# Shaping a nanobody against a Bacteroides fragilis HTH protein

The starting design was a 126-residue nanobody with no settled place on its target, an HTH (helix-turn-helix) domain-containing protein from Bacteroides fragilis. All structures and binding outcomes here were computed, not measured.

Target sequence: MKTLDRIRKIVQLHKLIQTERTGSSKKLSFSLNLSQRTVQLYLDELRDMGAEVLYDQIRCTYYYKNRFDIEFHLSIVVEEKNK

Starting nanobody: QVQLVESGGGLVQAGGSLRLSCAASGRTDDIRAMGWFRQAQGKEREFVATITVGFGLPYYTNSVKGRFTISRDDATNTVYLQMNSLKPEDTAIYYCAAALPGGRFKPGVASSYNYWGQGTQVTVSS

The predicted pose of the binder on its target:
Amino acid sequence: MKTLDRIRKIVQLHKLIQTERTGSSKKLSFSLNLSQRTVQLYLDELRDMGAEVLYDQIRCTYYYKNRFDIEFHLSIVVEEKNK
Amino acid sequence: QVQLVESGGGLVQAGGSLRLSCAASGRTDDIRAMGWFRQAQGKEREFVATITVGFGLPYYTNSVKGRFTISRDDATNTVYLQMNSLKPEDTAIYYCAAALPGGRFKPGVASSYNYWGQGTQVTVSS
Repeated sequence: MKTLDRIRKIVQLHKLIQTERTGSSKKLSFSLNLSQRTVQLYLDELRDMGAEVLYDQIRCTYYYKNRFDIEFHLSIVVEEKNK
Repeated sequence: QVQLVESGGGLVQAGGSLRLSCAASGRTDDIRAMGWFRQAQGKEREFVATITVGFGLPYYTNSVKGRFTISRDDATNTVYLQMNSLKPEDTAIYYCAAALPGGRFKPGVASSYNYWGQGTQVTVSS
């Protein structure tokens, strides 16, 4: 998986957890085009970073119990060649 | 149940480059991070770099930042350490390490890693 595509999926996962719209791990696997194993690795890595990621079986969603946010710093620089 | 095989070590002039490889085999499905430690003669083993399997986040010790780049090939379960601008102080045995899930993972802490390779010698001459 290319780095940019991986970052895109991380951002998507984070947003789904923040807005409490993930569905189950199986639905996440489908939505992100990732294996369920990879989804679990992503969730574990969020937890390593300090996120308290829990699953609500009644609402069928993962959510953050603590205040947790990820800042991605991406810039695109377009320069014209000098003659 | 995870085997780690390092390669790419050798003798190189100061300012030169080497690329280390570490291939993981066996029960690799649960590996959450792979990285490199090094041990110079007469010194304690020290953290060099690690990369997580999920997000692909690299971590480096300060002395190698800007000179070393860690990367991972998902398809082959192989981690690479590109070492540029090598210094005599980089001379050491470089060990590959792999971490499994469970507990809090601390990239720079050797006890976070469950499996270790046999090591590959890197010697940087002046």

Numbering runs sequentially along each chain rather than following an antibody scheme. Mutations are always in the binder, and each trial was made on, and compared with, the current lead.

## The CDR2 and CDR3 loops

Trial 1 introduced G56P in CDR2, and predicted affinity worsened. Proline restricts a backbone that glycine leaves flexible, but neither design docked reliably, so contacts could not explain the decline.

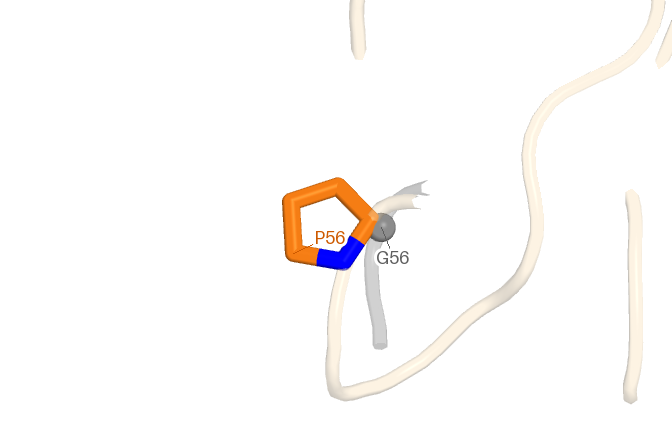
G56P, with the old binder laid onto the new pose and no target residue near enough to draw; close-ups show old side chains gray, new ones orange and target residues blue. Here and below, any dashes link polar atoms that lie close in one sampled model; the text goes by what most predictions agree on, which may be fewer bonds.

Trial 2 flagged F105M, in CDR3, as making little difference to predicted affinity. Exchanging an aromatic ring for a flexible hydrophobic chain left the binding mode unresolved, and the mutation was dropped.

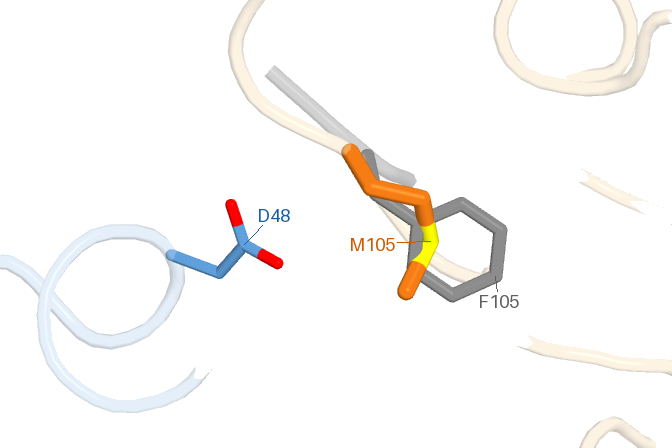
F105M beside target Asp48.

Trial 3 set G54Y against the current lead, and the variant was predicted to bind more weakly. It put a large ring into CDR2 where there had been no side chain, though without a dependable pose the cause stayed unclear.

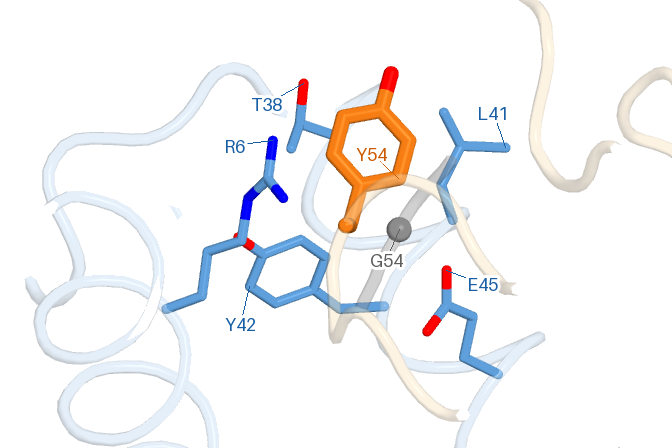
G54Y with target Arg6, Thr38, Leu41, Tyr42 and Glu45.

In trial 4, the P101L variant was expected to bind more strongly, and it became the current lead. The binder now settled on a helical face of the target, with Leu101 of CDR3 resting against target Leu41 and Asp44. Leucine plausibly supplied a hydrophobic partner for Leu41, and removing proline may also have freed the loop.

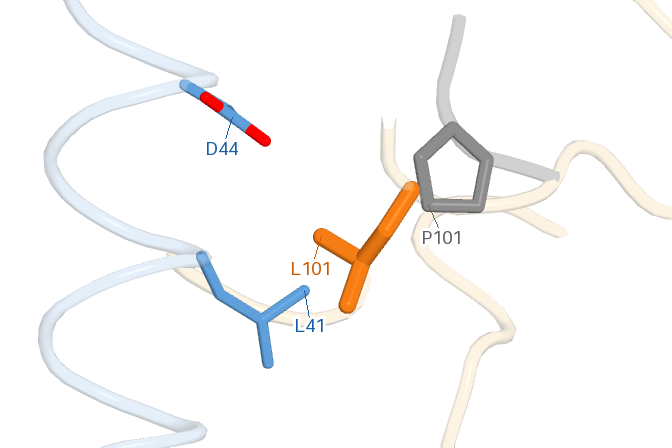
P101L with target Leu41 and Asp44.

In trial 5, the binder carrying G54L+F105L showed a large loss of predicted affinity. Binder Gly54 had grazed target Arg6, Leu41, Tyr42 and Glu45, while Phe105 had leaned on target Asp48. The variant no longer docked convincingly, and this trial alone could not say which mutation was responsible.

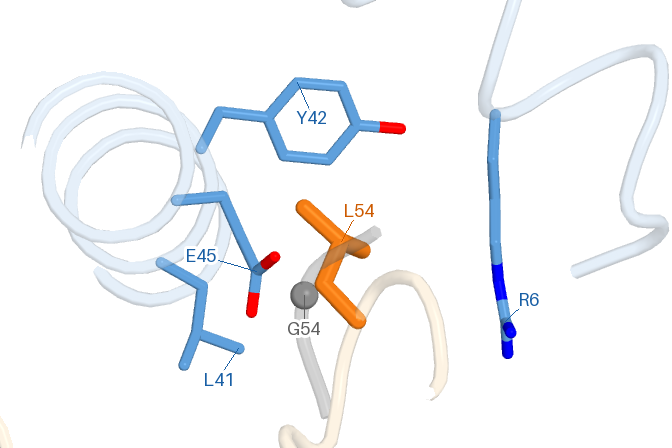
G54L with target Arg6, Leu41, Tyr42 and Glu45.

## The middle of the helical face

Trial 6, R32E, left a much weaker binder in the prediction. Arg32 of CDR1 had formed a salt bridge with target Asp48 and a hydrogen bond to the backbone of Asp44. The defined pose disappeared, probably because glutamate turned attraction to this acidic patch into repulsion.

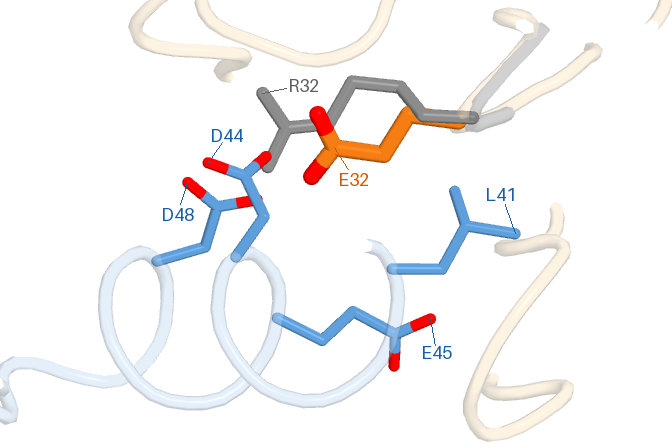
R32E with target Leu41, Asp44, Glu45 and Asp48.

Trial 7 introduced F105L alone, and predicted affinity improved, so it joined the current lead. Where phenylalanine had simply rested against target Asp48, Leu105 hydrogen-bonded to it through the backbone. The smaller side chain may have let the main chain approach. The result also pointed to G54L as the harmful part of trial 5.

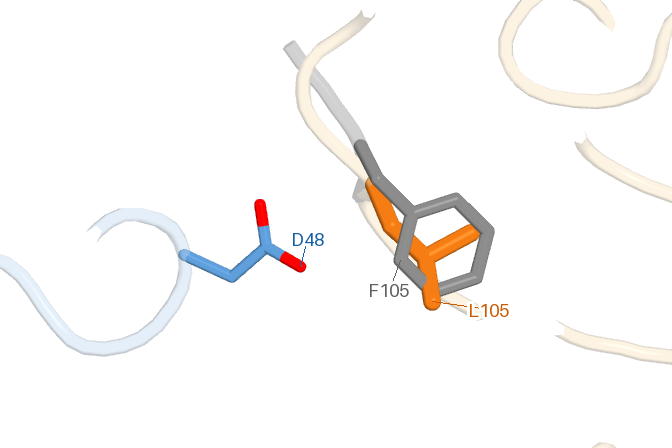
F105L beside target Asp48.

Trial 8 flagged T52R for a steep drop in predicted affinity. Thr52 of CDR2 had both touched and hydrogen-bonded to target Glu45. Arginine would complement that charge, yet the variant found no reliable pose, suggesting that a long side chain could not fit where the short hydroxyl did.

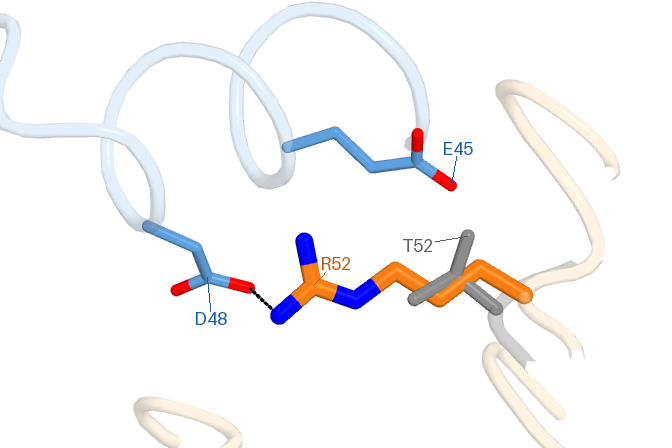
T52R with target Glu45 and Asp48.

Trial 9 set F55L against the current lead, and the variant was predicted to bind far more weakly. Phe55 of CDR2 had nestled among target Ile10, Tyr42, Glu45, Leu46 and Met49, with its backbone hydrogen-bonded to Glu45. Leucine kept the hydrophobic character but not the pose, presumably because it could not fill this largely nonpolar site as a flat ring did.

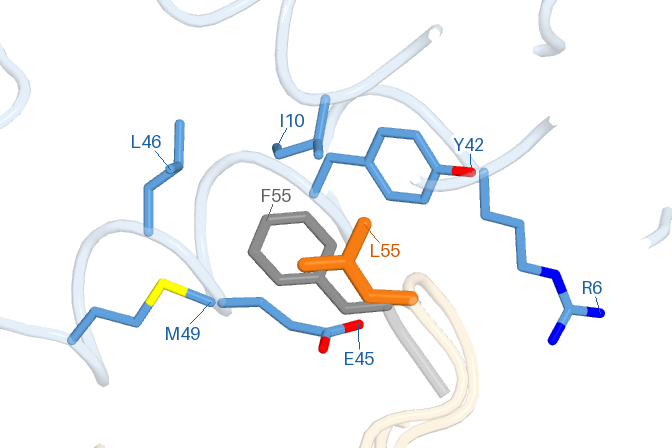
F55L among target Arg6, Ile10, Tyr42, Glu45, Leu46 and Met49.

In trial 10, the L105I variant was expected to bind much more weakly. Leu105 had made a backbone hydrogen bond to target Asp48, whereas its isomer gave no trustworthy pose. Isoleucine branches right next to the main chain, which may have disfavored the loop shape behind that bond.

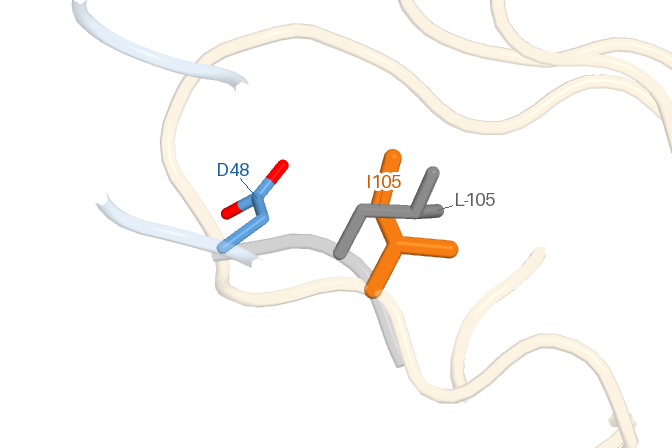
L105I beside target Asp48.

In trial 11, the binder carrying L101P showed a large loss of predicted affinity. Restoring proline removed the leucine that had lain against target Leu41, and docking became uncertain again. This mirrored trial 4: even with Leu105 present, the pose appeared to depend on position 101.

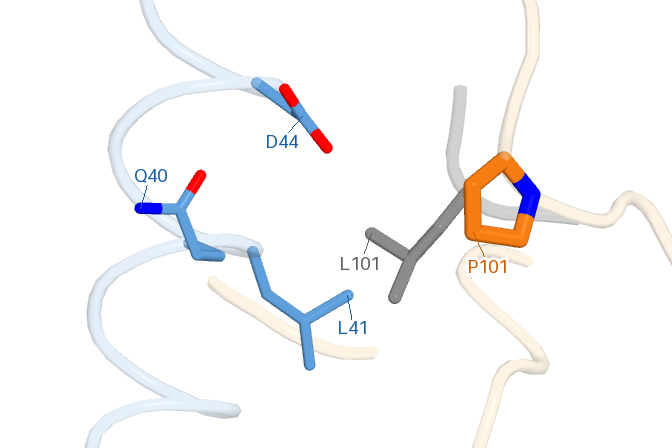
L101P with target Gln40, Leu41 and Asp44.

Trial 12, F55T, left a far weaker binder in the model, with no settled pose. Threonine is small and polar, so it probably could replace little of the ring's contact with target Ile10, Tyr42, Leu46 and Met49.

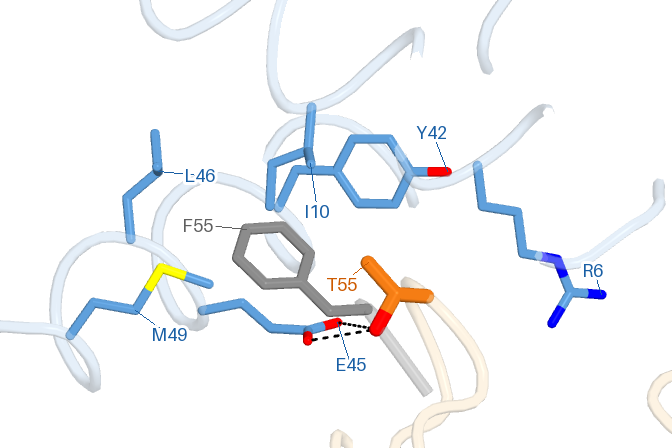
F55T among target Arg6, Ile10, Tyr42, Glu45, Leu46 and Met49.

Trial 13 introduced F55Y+L101Y, and predicted affinity worsened sharply. Binder Phe55 had occupied the nonpolar site and Leu101 had touched target Leu41, but the double variant could not be placed reliably. A buried hydroxyl at 55 or excess bulk at 101 might have been responsible; the two were not tested separately.

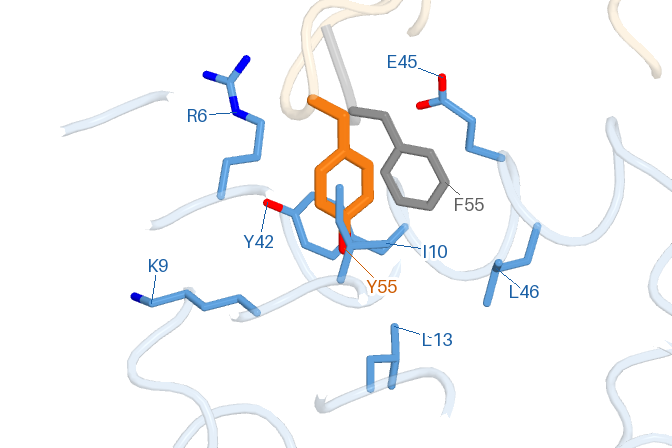
F55Y, with the variant laid onto the earlier pose, near target Arg6, Lys9, Ile10, Leu13, Tyr42, Glu45 and Leu46.

## The flanks of the interface

Trial 14 flagged G56R+R104T for a gain in predicted affinity, and both mutations entered the current lead. Binder Gly56 had only brushed target Arg6, whereas Arg56 lay against it despite their like charges. In CDR3, Arg104 had rested on target Arg47, but Thr104 merely grazed Asp48. Binder Gly54 also gained a backbone hydrogen bond to target Glu45. Arginines can stack through their flat ends, which might have offset the repulsion, but neither mutation could yet be credited.

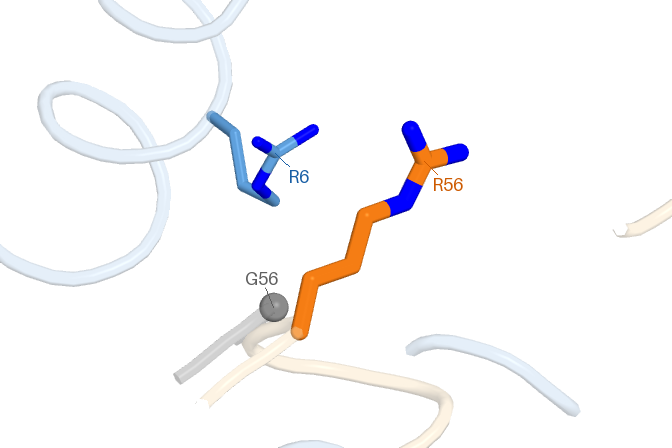
G56R beside target Arg6.

Trial 15 set G102S against the current lead, and the variant was predicted to bind far more weakly. Gly102 of CDR3 had made a backbone hydrogen bond to target Asp44, while serine kept no consistent contact. Binder Arg32, Val53 and Leu101 also lost their packing against target Asp44, Leu41 and Gln40, respectively. Such widespread loosening suggested that the loop needed glycine's small size or backbone freedom.

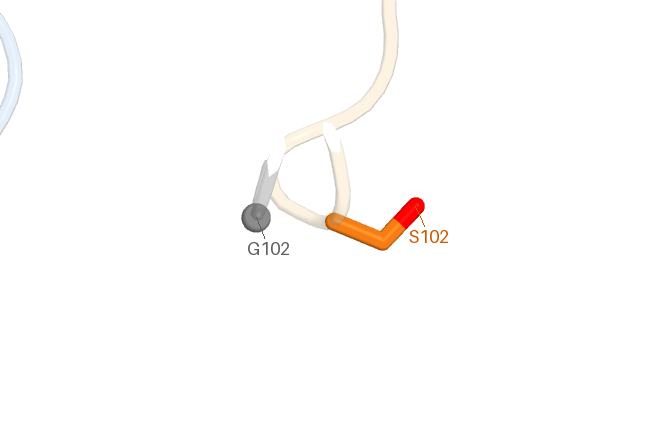
G102S, with the old binder laid onto the new pose and no target residue near enough to draw.

In trial 16, the I31R+G54K variant was expected to bind much more weakly. Ile31 of CDR1 had lightly touched target Arg37 and Leu41, and binder Gly54 had hydrogen-bonded to Glu45 through its backbone. No dependable pose survived. Arg31 may have been repelled by target Arg37, or Lys54 may have lacked room, as the earlier substitutions at 54 would suggest.

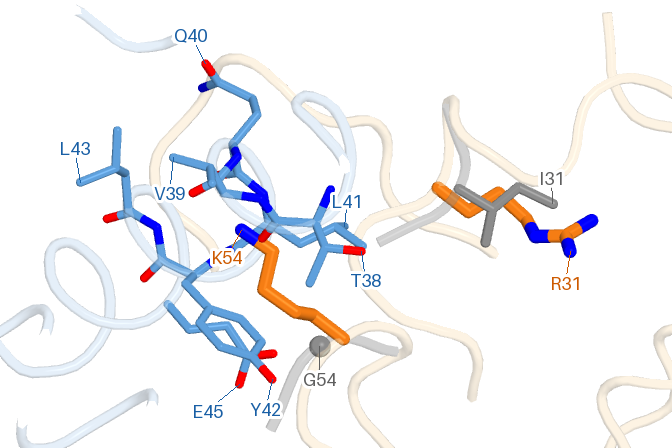
I31R+G54K, with the variant laid onto the earlier pose, near target Thr38, Gln40, Leu41, Tyr42 and Glu45.

In trial 17, the binder carrying T104R showed a gain in predicted affinity and became the current lead. Threonine had scarcely reached target Asp48, while the restored arginine lay against both Arg47 and Asp48, probably helped by its length. This design differed from the trial 7 lead only by G56R, identifying that mutation as the useful half of trial 14.

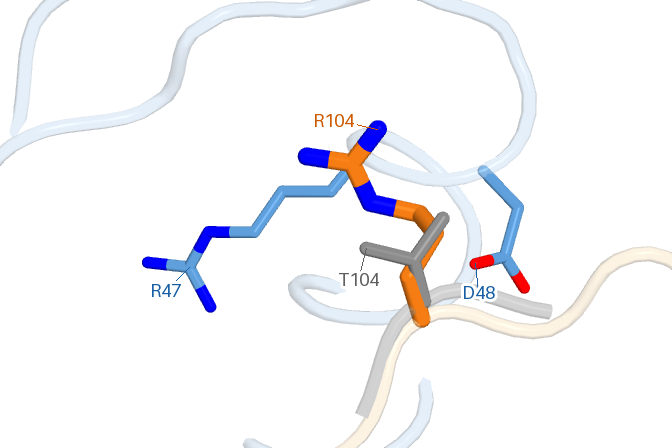
T104R with target Arg47 and Asp48.

## Position 32 in CDR1

Trial 18, R32Q, left a much weaker binder in the prediction. Arg32 had by then rested on target Asp44 and formed salt bridges with both Asp44 and Asp48. Neutral glutamine only skimmed these residues and Leu41. Binder Leu101 gained contact with Asp44 and Gly54 lost its hydrogen bond to Glu45, but the missing positive charge was the likeliest cause.

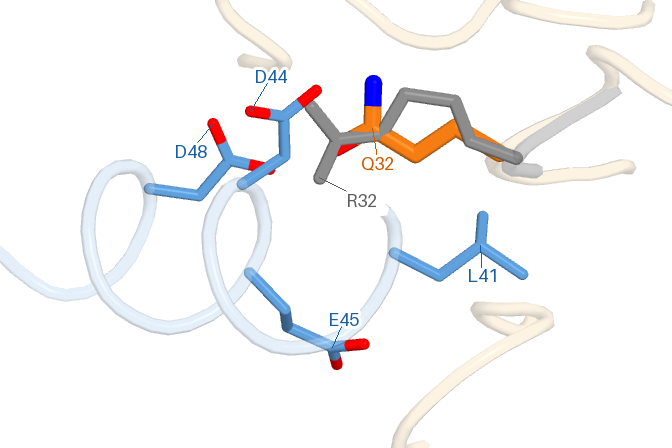
R32Q with target Leu41, Asp44, Glu45 and Asp48.

Trial 19 introduced R32K, and predicted affinity improved, making it the current lead. Lysine kept both salt bridges and the packing against target Asp44. Binder Leu101 and Leu105 gained packing on Asp44 and Asp48, respectively, while Gly54 and Gly102 lost their backbone hydrogen bonds and Arg104 lost its contact with Asp48. The slimmer cation may have let the leucines settle closer, though this mixed exchange did not clearly explain the gain.

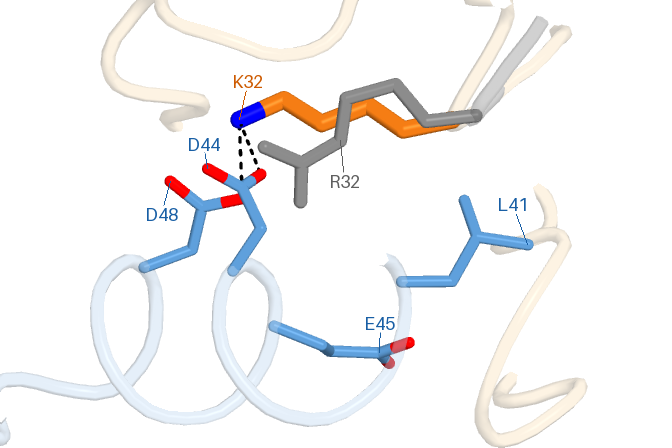
R32K with target Leu41, Asp44, Glu45 and Asp48.

## The whole interface

The best design overall came from trial 19 and carried R32K+G56R+P101L+F105L. It was predicted to bind far better than the start, through a confidently modelled interface that also included a backbone hydrogen bond from binder Asp29 to target Arg37.

Final nanobody: QVQLVESGGGLVQAGGSLRLSCAASGRTDDIKAMGWFRQAQGKEREFVATITVGFRLPYYTNSVKGRFTISRDDATNTVYLQMNSLKPEDTAIYYCAAALLGGRLKPGVASSYNYWGQGTQVTVSS

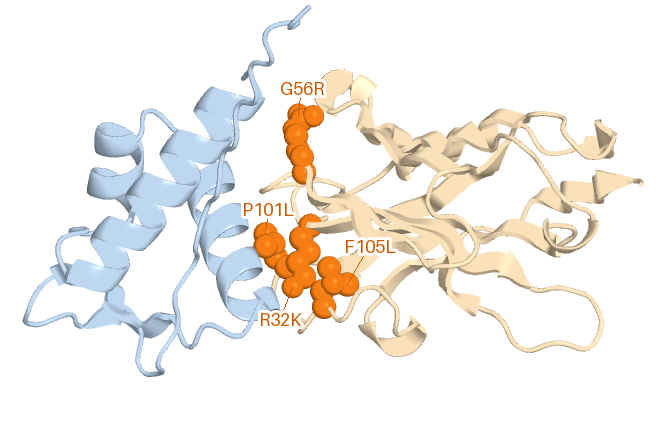
The final complex, with the target pale blue, the binder pale orange and side chains that differ from the start as orange spheres.

## What this target wants from a binder

The predictions favored a positive charge at binder position 32, between target Asp44 and Asp48, with lysine ahead of arginine. They favored phenylalanine at 55 for the site formed by target Ile10, Tyr42, Leu46 and Met49, and the short hydroxyl of Thr52 for target Glu45. In CDR3, leucine suited position 101 against target Leu41 and Asp44, and position 105 against Asp48. On the flanks, arginine was preferred at 56 and 104, even beside target arginines.

The same predictions argued against glutamate or glutamine at 32, arginine at 52, smaller side chains at 55, proline at 56 or 101, and isoleucine at 105. They also favored keeping glycine at 54 and 102, where no variant with an added side chain matched the design it came from.